Antibody Fv variants against NADH dehydrogenase 1 alpha subcomplex subunit 2

The target is NADH dehydrogenase [ubiquinone] 1 alpha subcomplex subunit 2 from Schistosomatidae, an accessory subunit of mitochondrial complex I. The site is a largely helical surface, bordered by strands and by the target's N-terminus.

Target sequence: MAKFGAKVRELRFLVAHTAPSSAGIRDFISRHYLSLKSANPHVKFMIRESEGITPKVFARYEMGKEDYISVANNTADDIISRLKTLDRV

Starting Fv: VH: QVQLVQSGAEVKKPGSSVKVSCKASGYTFTDYDYSWVRQAPGQGLEYLGIIALLFDVTNYNEKFKGRVTITADKSTSTAYMELSSLRSEDTAVYYCARANLDVLSEQSGFDVWGQGTMVTVSS VL: DVVMTQSPLSLPVTLGQPASISCRSSQSLVFFLGVNLLYWFQQRPGQSPRRLIYKASDRASGVPDRFSGSGSGTDFTLKISRVEAEDVGVYYCMQALQEPHTFGQGTKLEIK

Folding the sequences together gives this model.
Amino acid sequence: MAKFGAKVRELRFLVAHTAPSSAGIRDFISRHYLSLKSANPHVKFMIRESEGITPKVFARYEMGKEDYISVANNTADDIISRLKTLDRV
Amino acid sequence: QVQLVQSGAEVKKPGSSVKVSCKASGYTFTDYDYSWVRQAPGQGLEYLGIIALLFDVTNYNEKFKGRVTITADKSTSTAYMELSSLRSEDTAVYYCARANLDVLSEQSGFDVWGQGTMVTVSS
Amino acid sequence: DVVMTQSPLSLPVTLGQPASISCRSSQSLVFFLGVNLLYWFQQRPGQSPRRLIYKASDRASGVPDRFSGSGSGTDFTLKISRVEAEDVGVYYCMQALQEPHTFGQGTKLEIK
């Protein structure tokens, strides 16, 4: 589920305010972001809004290493299931 | 009818544990989160923690970290709170509340509360 | 922790008169889409708390329209336009932006 290991330091949610491709990540943030943040107190959580972007979720790890998933046109449920791929095992 | 029904009052000795149940009815249990709040006699409300069923995660007020455990049994639509290493200052009414962290929902926050469970800790 | 400060803590009011309760947070409660994660609860004597207001200003279902919430950021107000006998009790604000969720100290409303 959405519990992340100690190697995940930060999650950044990139979202367009109005674009249809961000409708799912906007829905996810409204419904689930606070629960996810509560479940992962060791992780820094950030939301970045920009109208000209494709919605993404970035994970930052140790030594500045990063990975991301593109969540354009994903539903909130798609995002819930795909977030675990950012966990560092 | 939407409701939360809690287990009955308990009298406990210092050093023991208590487990309070909170049974949901009238709605789909797993669509919501469940929070626990206590109120010592004559005092205000104090948040203990929450279980978020959509993510199967819990968060605890750091003040109680290591002593409080919040769980849920989906098959019986029941949430539980267990407080260990009881002290006299844990004497309080313990409430469960249905929680919704969807900030746009008309049910946002703690919209349904149980009747409360008095826990008395005395030697 | 986000500190929630209510004033007054004791509020004697003449029946039929307005009442106003202030709640201040130590941090802004503004979240995504401009939503303020500030809630008001009423606890009548001997009863469980009851949600009155969510998102700072939205009245919960079944709450009389004499109750209203306002404010944004760090300063919030609960108003009762005409106090009735059934309004006696303790009123709490709560923030849900940061864990742990925290309550104000409570405001005890009494008919004088």

Residues are numbered sequentially along each chain, not by an antibody scheme. All structures and effects on binding are computational predictions, not measurements.

1. In terms of binding the target, heavy-chain p.Leu101Phe/p.Leu104Val is predicted to leave the binder on par with the starting design. Heavy-chain residue 101, in CDR-H3, moves from target Ser35 to Leu34 on becoming aromatic, while the shorter Val104 only grazes target Ser30, where leucine rests more fully. The backbone of light-chain Leu97 gains a hydrogen bond to target Lys37. These shifts may offset one another. The starting design remains the running best.

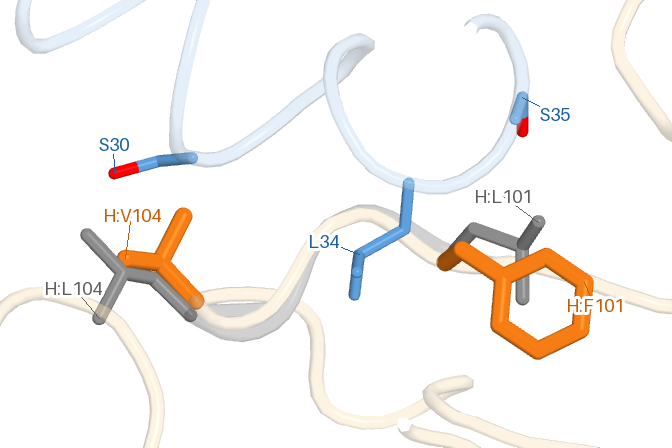
Heavy-chain p.Leu101Phe/p.Leu104Val, with old side chains in gray, new ones in orange and target Ser30, Leu34 and Ser35 in blue. In every panel, a dashed line is a polar contact in that particular model; the description keeps to bonds found in a majority of the models.

2. For binding to the target, heavy-chain p.Asp102Asn with light-chain p.Leu33Arg is predicted to be highly beneficial. Heavy-chain residue 102 lies against target Arg31 either way. In CDR-L1, light-chain Leu33 hardly reaches target Ser30, whereas arginine sits near target Arg26. Like charges should repel, so these contacts do not explain the gain. Both mutations are carried forward.

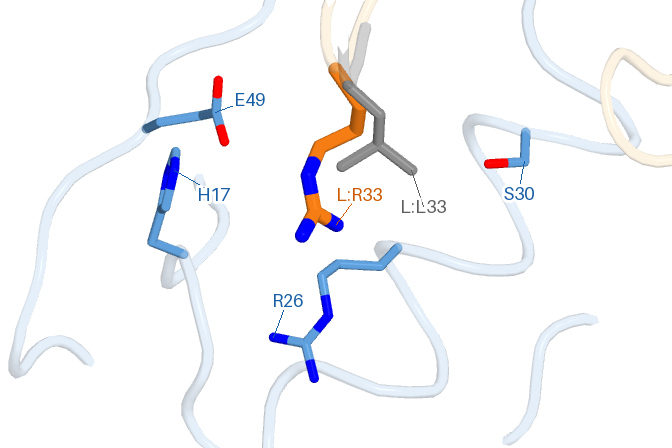
Light-chain p.Leu33Arg with target His17, Arg26, Ser30 and Glu49.

3. As a result of heavy-chain p.Phe55Asn/p.Val57Ile with light-chain p.Phe32Leu, much predicted affinity is lost. In the running best, heavy-chain Phe55 in CDR-H2 covers target Ala2, Ser35 and Leu36, and heavy-chain Val57 meets target Lys3 and Ala39. Light-chain Phe32 nestles among target Arg26, Ile29, Ile47 and Glu49. The candidate cannot be placed reliably on the target. Removing two broad aromatic surfaces is a plausible cause, though no mutation is tested alone. None is kept.

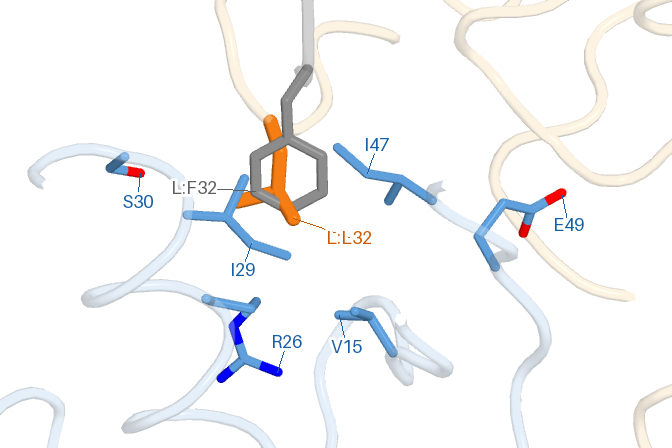
Light-chain p.Phe32Leu with target Val15, Arg26, Ile29, Ser30, Ile47 and Glu49.

4. Heavy-chain p.Asp33Ser/p.Leu101Ile/p.Leu104Val seems to help modelled binding. Heavy-chain residue 33, in CDR-H1, gives up its hydrogen bond to target Ser35. Heavy-chain residue 101 leaves target Leu34 and Ser35 to skim Ser30, Arg31 and His32, and heavy-chain residue 104 loosens its contact with target Ser30. Elsewhere, heavy-chain Asn59 shifts its hydrogen bond from the backbone of target Ser38 to the side chain, and light-chain Arg33 settles against target Arg26. With the mutated residues all losing contact, the gain has no clear structural explanation. The candidate becomes the running best.

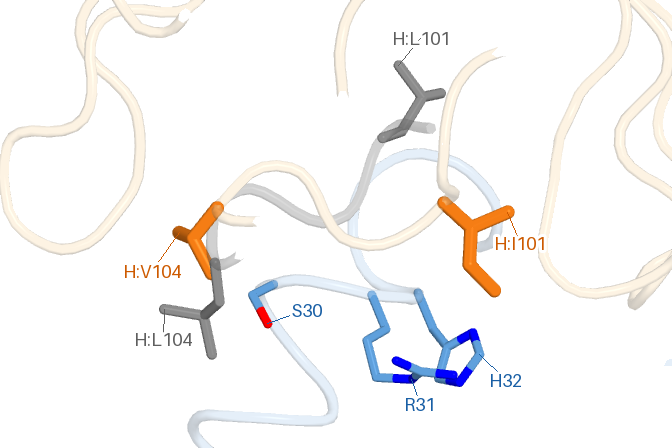
Heavy-chain p.Leu101Ile/p.Leu104Val with target Ser30, Arg31 and His32, the old binder overlaid on the new pose.

5. Light-chain p.Leu37Met is expected to make the binder far inferior to the running best. The original CDR-L1 leucine only brushes target Leu34, yet methionine leaves no dependable binding pose. So light a contact hardly explains this; the branched side chain may instead help shape the loop. Leucine stays.

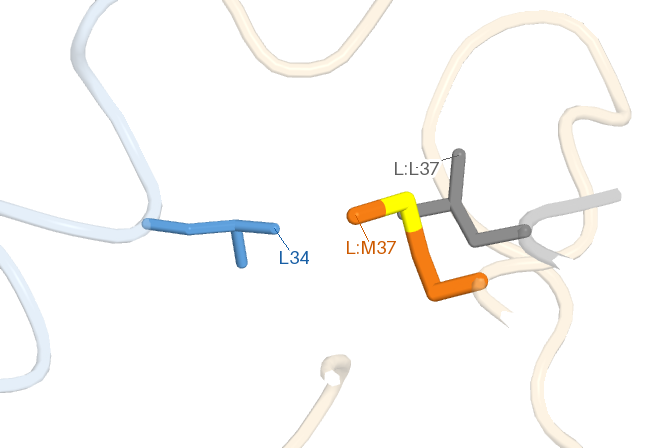
Light-chain p.Leu37Met beside target Leu34.

6. For predicted binding, heavy-chain p.Val57Thr/p.Val103Thr with light-chain p.Arg33Tyr is strongly detrimental. Light-chain Tyr33 hydrogen-bonds to target Arg26 and removes the like-charge pairing, but lacks arginine's bond to the backbone of target His17. Heavy-chain Thr103 retains the backbone hydrogen bond with target Ser30 without valine's packing there. Heavy-chain Thr57 adds contact with target Lys3 and a bond to the Ala39 backbone. The losses at target His17 and Ser30 may outweigh the new bonds, but the effects cannot be separated. The running best is unchanged.

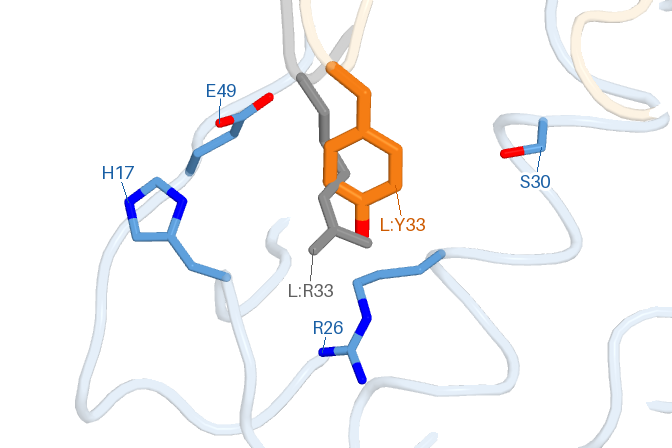
Light-chain p.Arg33Tyr with target His17, Arg26, Ser30 and Glu49.

7. As a result of heavy-chain p.Val104Leu, computed affinity is neither gained nor lost. Leucine restores fuller contact with target Ser30, which apparently counts for little. This also suggests that valine here does not account for the gain in candidate 4. Valine is retained.

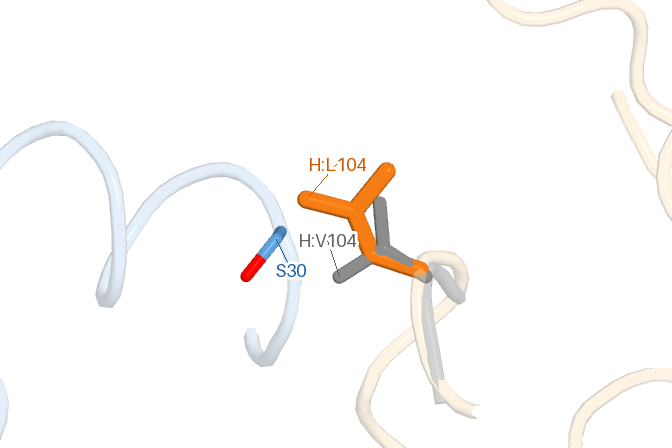
Heavy-chain p.Val104Leu beside target Ser30.

8. Heavy-chain p.Ile101Leu/p.Gln107Asn with light-chain p.Gln98Glu seems to hurt predicted binding badly. Heavy-chain Leu101 rests on target Leu34, and heavy-chain residue 107 has no lasting target contact in either form. In CDR-L3, light-chain Glu98 forms a salt bridge with target Lys37, where glutamine has no steady partner. Meanwhile, heavy-chain Phe55 loses target His32 and heavy-chain Asn59 loses its bond to target Ser38. An exposed salt bridge may not repay those losses and the cost of stripping water from the charges. The candidate is dropped.

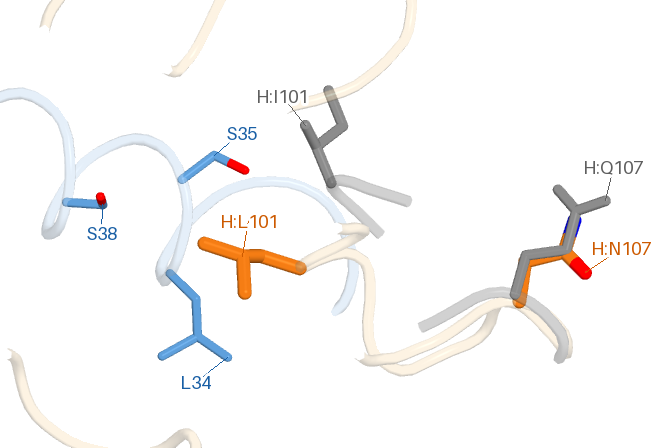
Heavy-chain p.Ile101Leu/p.Gln107Asn with target Leu34, Ser35 and Ser38, the old binder overlaid on the new pose.

9. In terms of binding, heavy-chain p.Val57Gly is predicted to make the binder superior to the running best. Valine leans on target Ala39, whereas glycine scarcely meets it or Lys3. Heavy-chain Asn59 returns its hydrogen bond to the backbone of target Ser38, heavy-chain Val104 gains target Arg31, and light-chain Phe31 trades target Ile29 for Ile47. Glycine's small size or backbone freedom may let the Fv seat itself better. The mutation is carried forward.

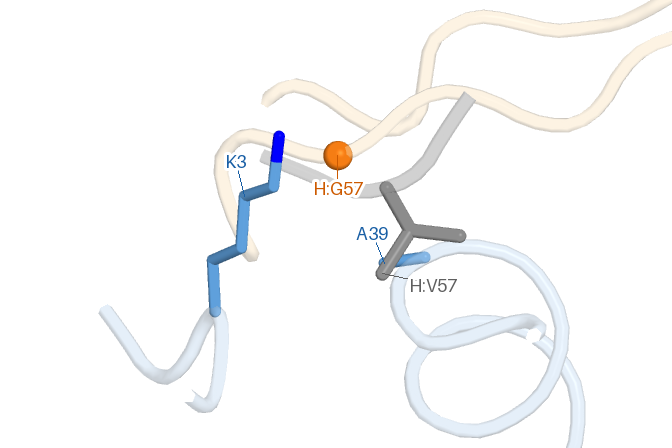
Heavy-chain p.Val57Gly with target Lys3 and Ala39, the old binder overlaid on the new pose.

10. For binding to the target, heavy-chain p.Asn102Asp is computed to be neutral. Both side chains lie against target Arg31, and the negative charge brings no evident benefit. By inference, light-chain Arg33 is the likelier source of the gain in candidate 2. Asparagine stays.

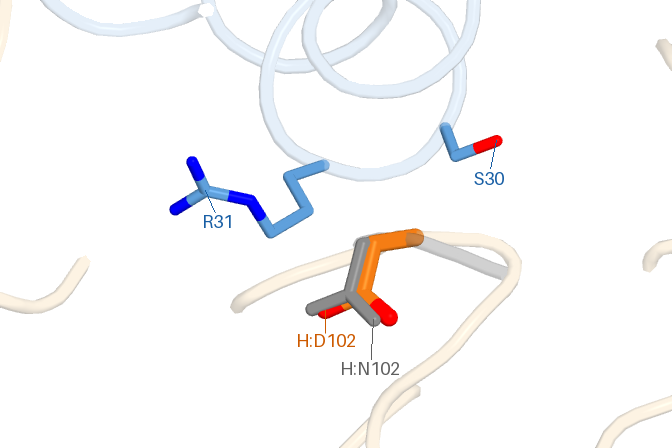
Heavy-chain p.Asn102Asp with target Ser30 and Arg31.

11. With light-chain p.Leu37Ile, predicted affinity is essentially unchanged. Both isomers contact target Leu34, and light-chain Phe31 and Phe32 pick up target Ile29 and Val15, respectively. Set beside methionine in candidate 5, this suggests a preference for branched aliphatic side chains, although the backgrounds differ. The running best keeps leucine.

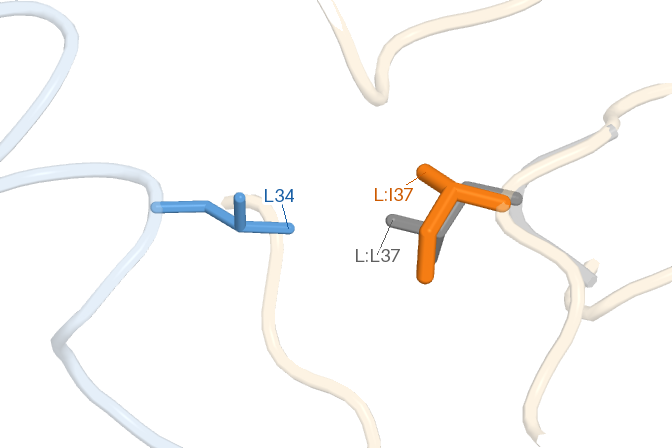
Light-chain p.Leu37Ile beside target Leu34.

12. Heavy-chain p.Asn102Asp/p.Val104Thr seems not to matter for modelled binding. Heavy-chain Asp102 now forms a salt bridge with target Arg31, while heavy-chain Thr104 touches target Ser30 and Arg31 more lightly than valine does. The effects could cancel, but candidates 7 and 10 suggest that both positions are simply tolerant. Neither mutation is kept.

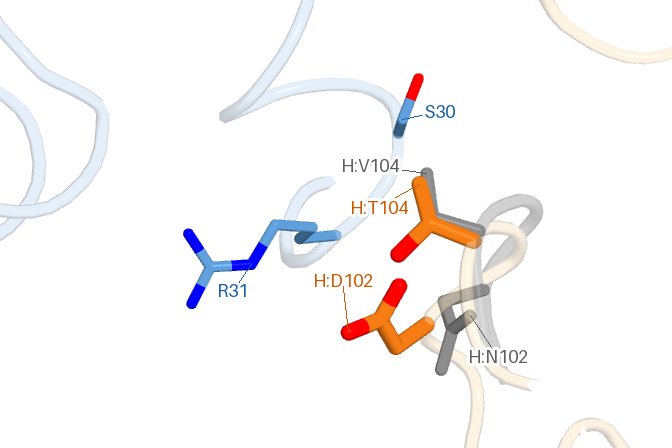
Heavy-chain p.Asn102Asp/p.Val104Thr with target Ser30 and Arg31.

13. Light-chain p.Glu99Lys is expected to make binding inferior to that of the running best. Lysine still hydrogen-bonds to target Ser38 but lacks glutamate's packing against it. Bonds from light-chain Gln98 to target Lys37 and from heavy-chain Asn59 to the target Ser38 backbone also disappear. A positive charge near target Lys37 plausibly unsettles this polar network. Glutamate is retained.

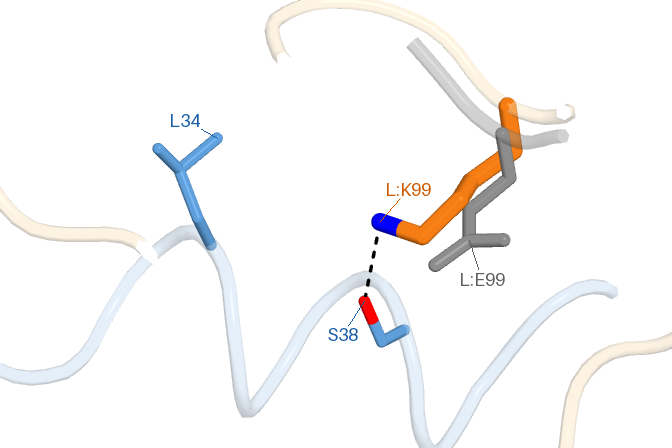
Light-chain p.Glu99Lys with target Leu34 and Ser38.

14. For predicted binding, heavy-chain p.Ser33Asp/p.Ile101Leu is beneficial. Aspartate hydrogen-bonds to target Ser35, which serine hardly reaches, and leucine spans target Leu34 and Ser35, where isoleucine meets only Leu34. A better hold on this helix may explain the pair's effect. Both mutations reverse changes from candidate 4, so their value appears to depend on context, which now includes heavy-chain Gly57. Both are carried forward.

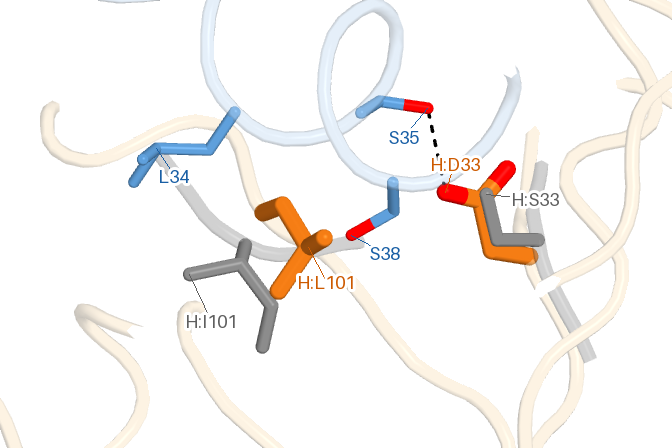
Heavy-chain p.Ser33Asp/p.Ile101Leu with target Leu34, Ser35 and Ser38.

15. As a result of heavy-chain p.Asn59Lys/p.Leu101Ile with light-chain p.Phe32Gln, computed affinity falls sharply. In the running best, heavy-chain Asn59 bonds to the target Ser38 backbone, heavy-chain Leu101 covers target Leu34 and Ser35, and light-chain Phe32 lies among target Val15, Arg26, Ile29, Ile47 and Glu49. The candidate has no trustworthy pose to compare. As in candidate 3, losing the light-chain ring is a plausible but unisolated cause. None of the mutations is kept.

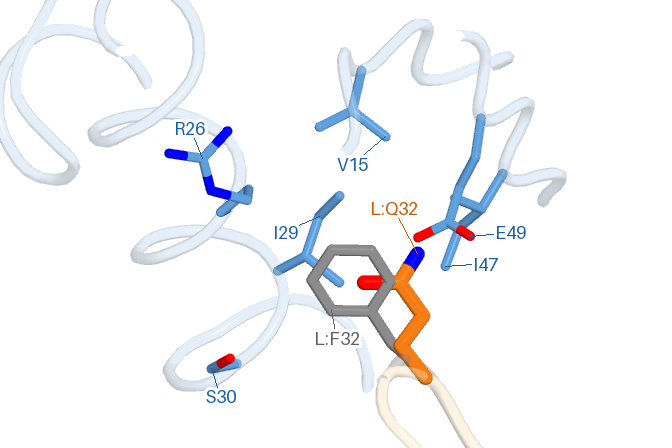
Light-chain p.Phe32Gln with target Val15, Arg26, Ile29, Ser30, Ile47 and Glu49.

The overall best is candidate 14, predicted to bind far better than the start. It differs from the start by heavy-chain p.Val57Gly/p.Asp102Asn/p.Leu104Val and light-chain p.Leu33Arg, and its interface is modelled with confidence.

Final Fv: VH: QVQLVQSGAEVKKPGSSVKVSCKASGYTFTDYDYSWVRQAPGQGLEYLGIIALLFDGTNYNEKFKGRVTITADKSTSTAYMELSSLRSEDTAVYYCARANLNVVSEQSGFDVWGQGTMVTVSS VL: DVVMTQSPLSLPVTLGQPASISCRSSQSLVFFRGVNLLYWFQQRPGQSPRRLIYKASDRASGVPDRFSGSGSGTDFTLKISRVEAEDVGVYYCMQALQEPHTFGQGTKLEIK

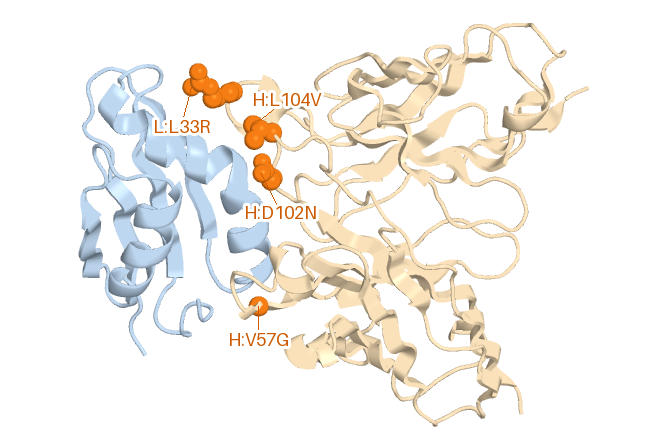
The final complex, with the target in pale blue, the binder in pale orange and side chains that differ from the start as orange spheres.

Against this target, the predictions favor aromatic packing supported by hydrogen bonds along the helical surface. In the favored design, light-chain Phe31 and Phe32 cover the hydrophobic patch around target Ile29 and Ile47, and light-chain Arg33 reaches the target His17 backbone. Heavy-chain Phe55 sits against target Met1, His32, Ser35 and Leu36. Heavy-chain Asp33 and Leu101 together hold target Ser35, and heavy-chain Val103 meets target Ser30 through both packing and a backbone bond. Polar side chains at heavy-chain Asn59 and light-chain Gln98 and Glu99 engage target Lys37 and Ser38. Glycine is favored over valine at heavy-chain position 57, while heavy-chain positions 102 and 104 tolerate the modest changes tried.

The predictions disfavor methionine at light-chain position 37 and lysine at light-chain position 99. On the less direct evidence of combined mutations, they also disfavor replacing light-chain Phe32, light-chain Arg33 or heavy-chain Phe55. Neither candidate that adds a salt bridge improves predicted binding, so an extra contact alone is a poor reason to keep a mutation.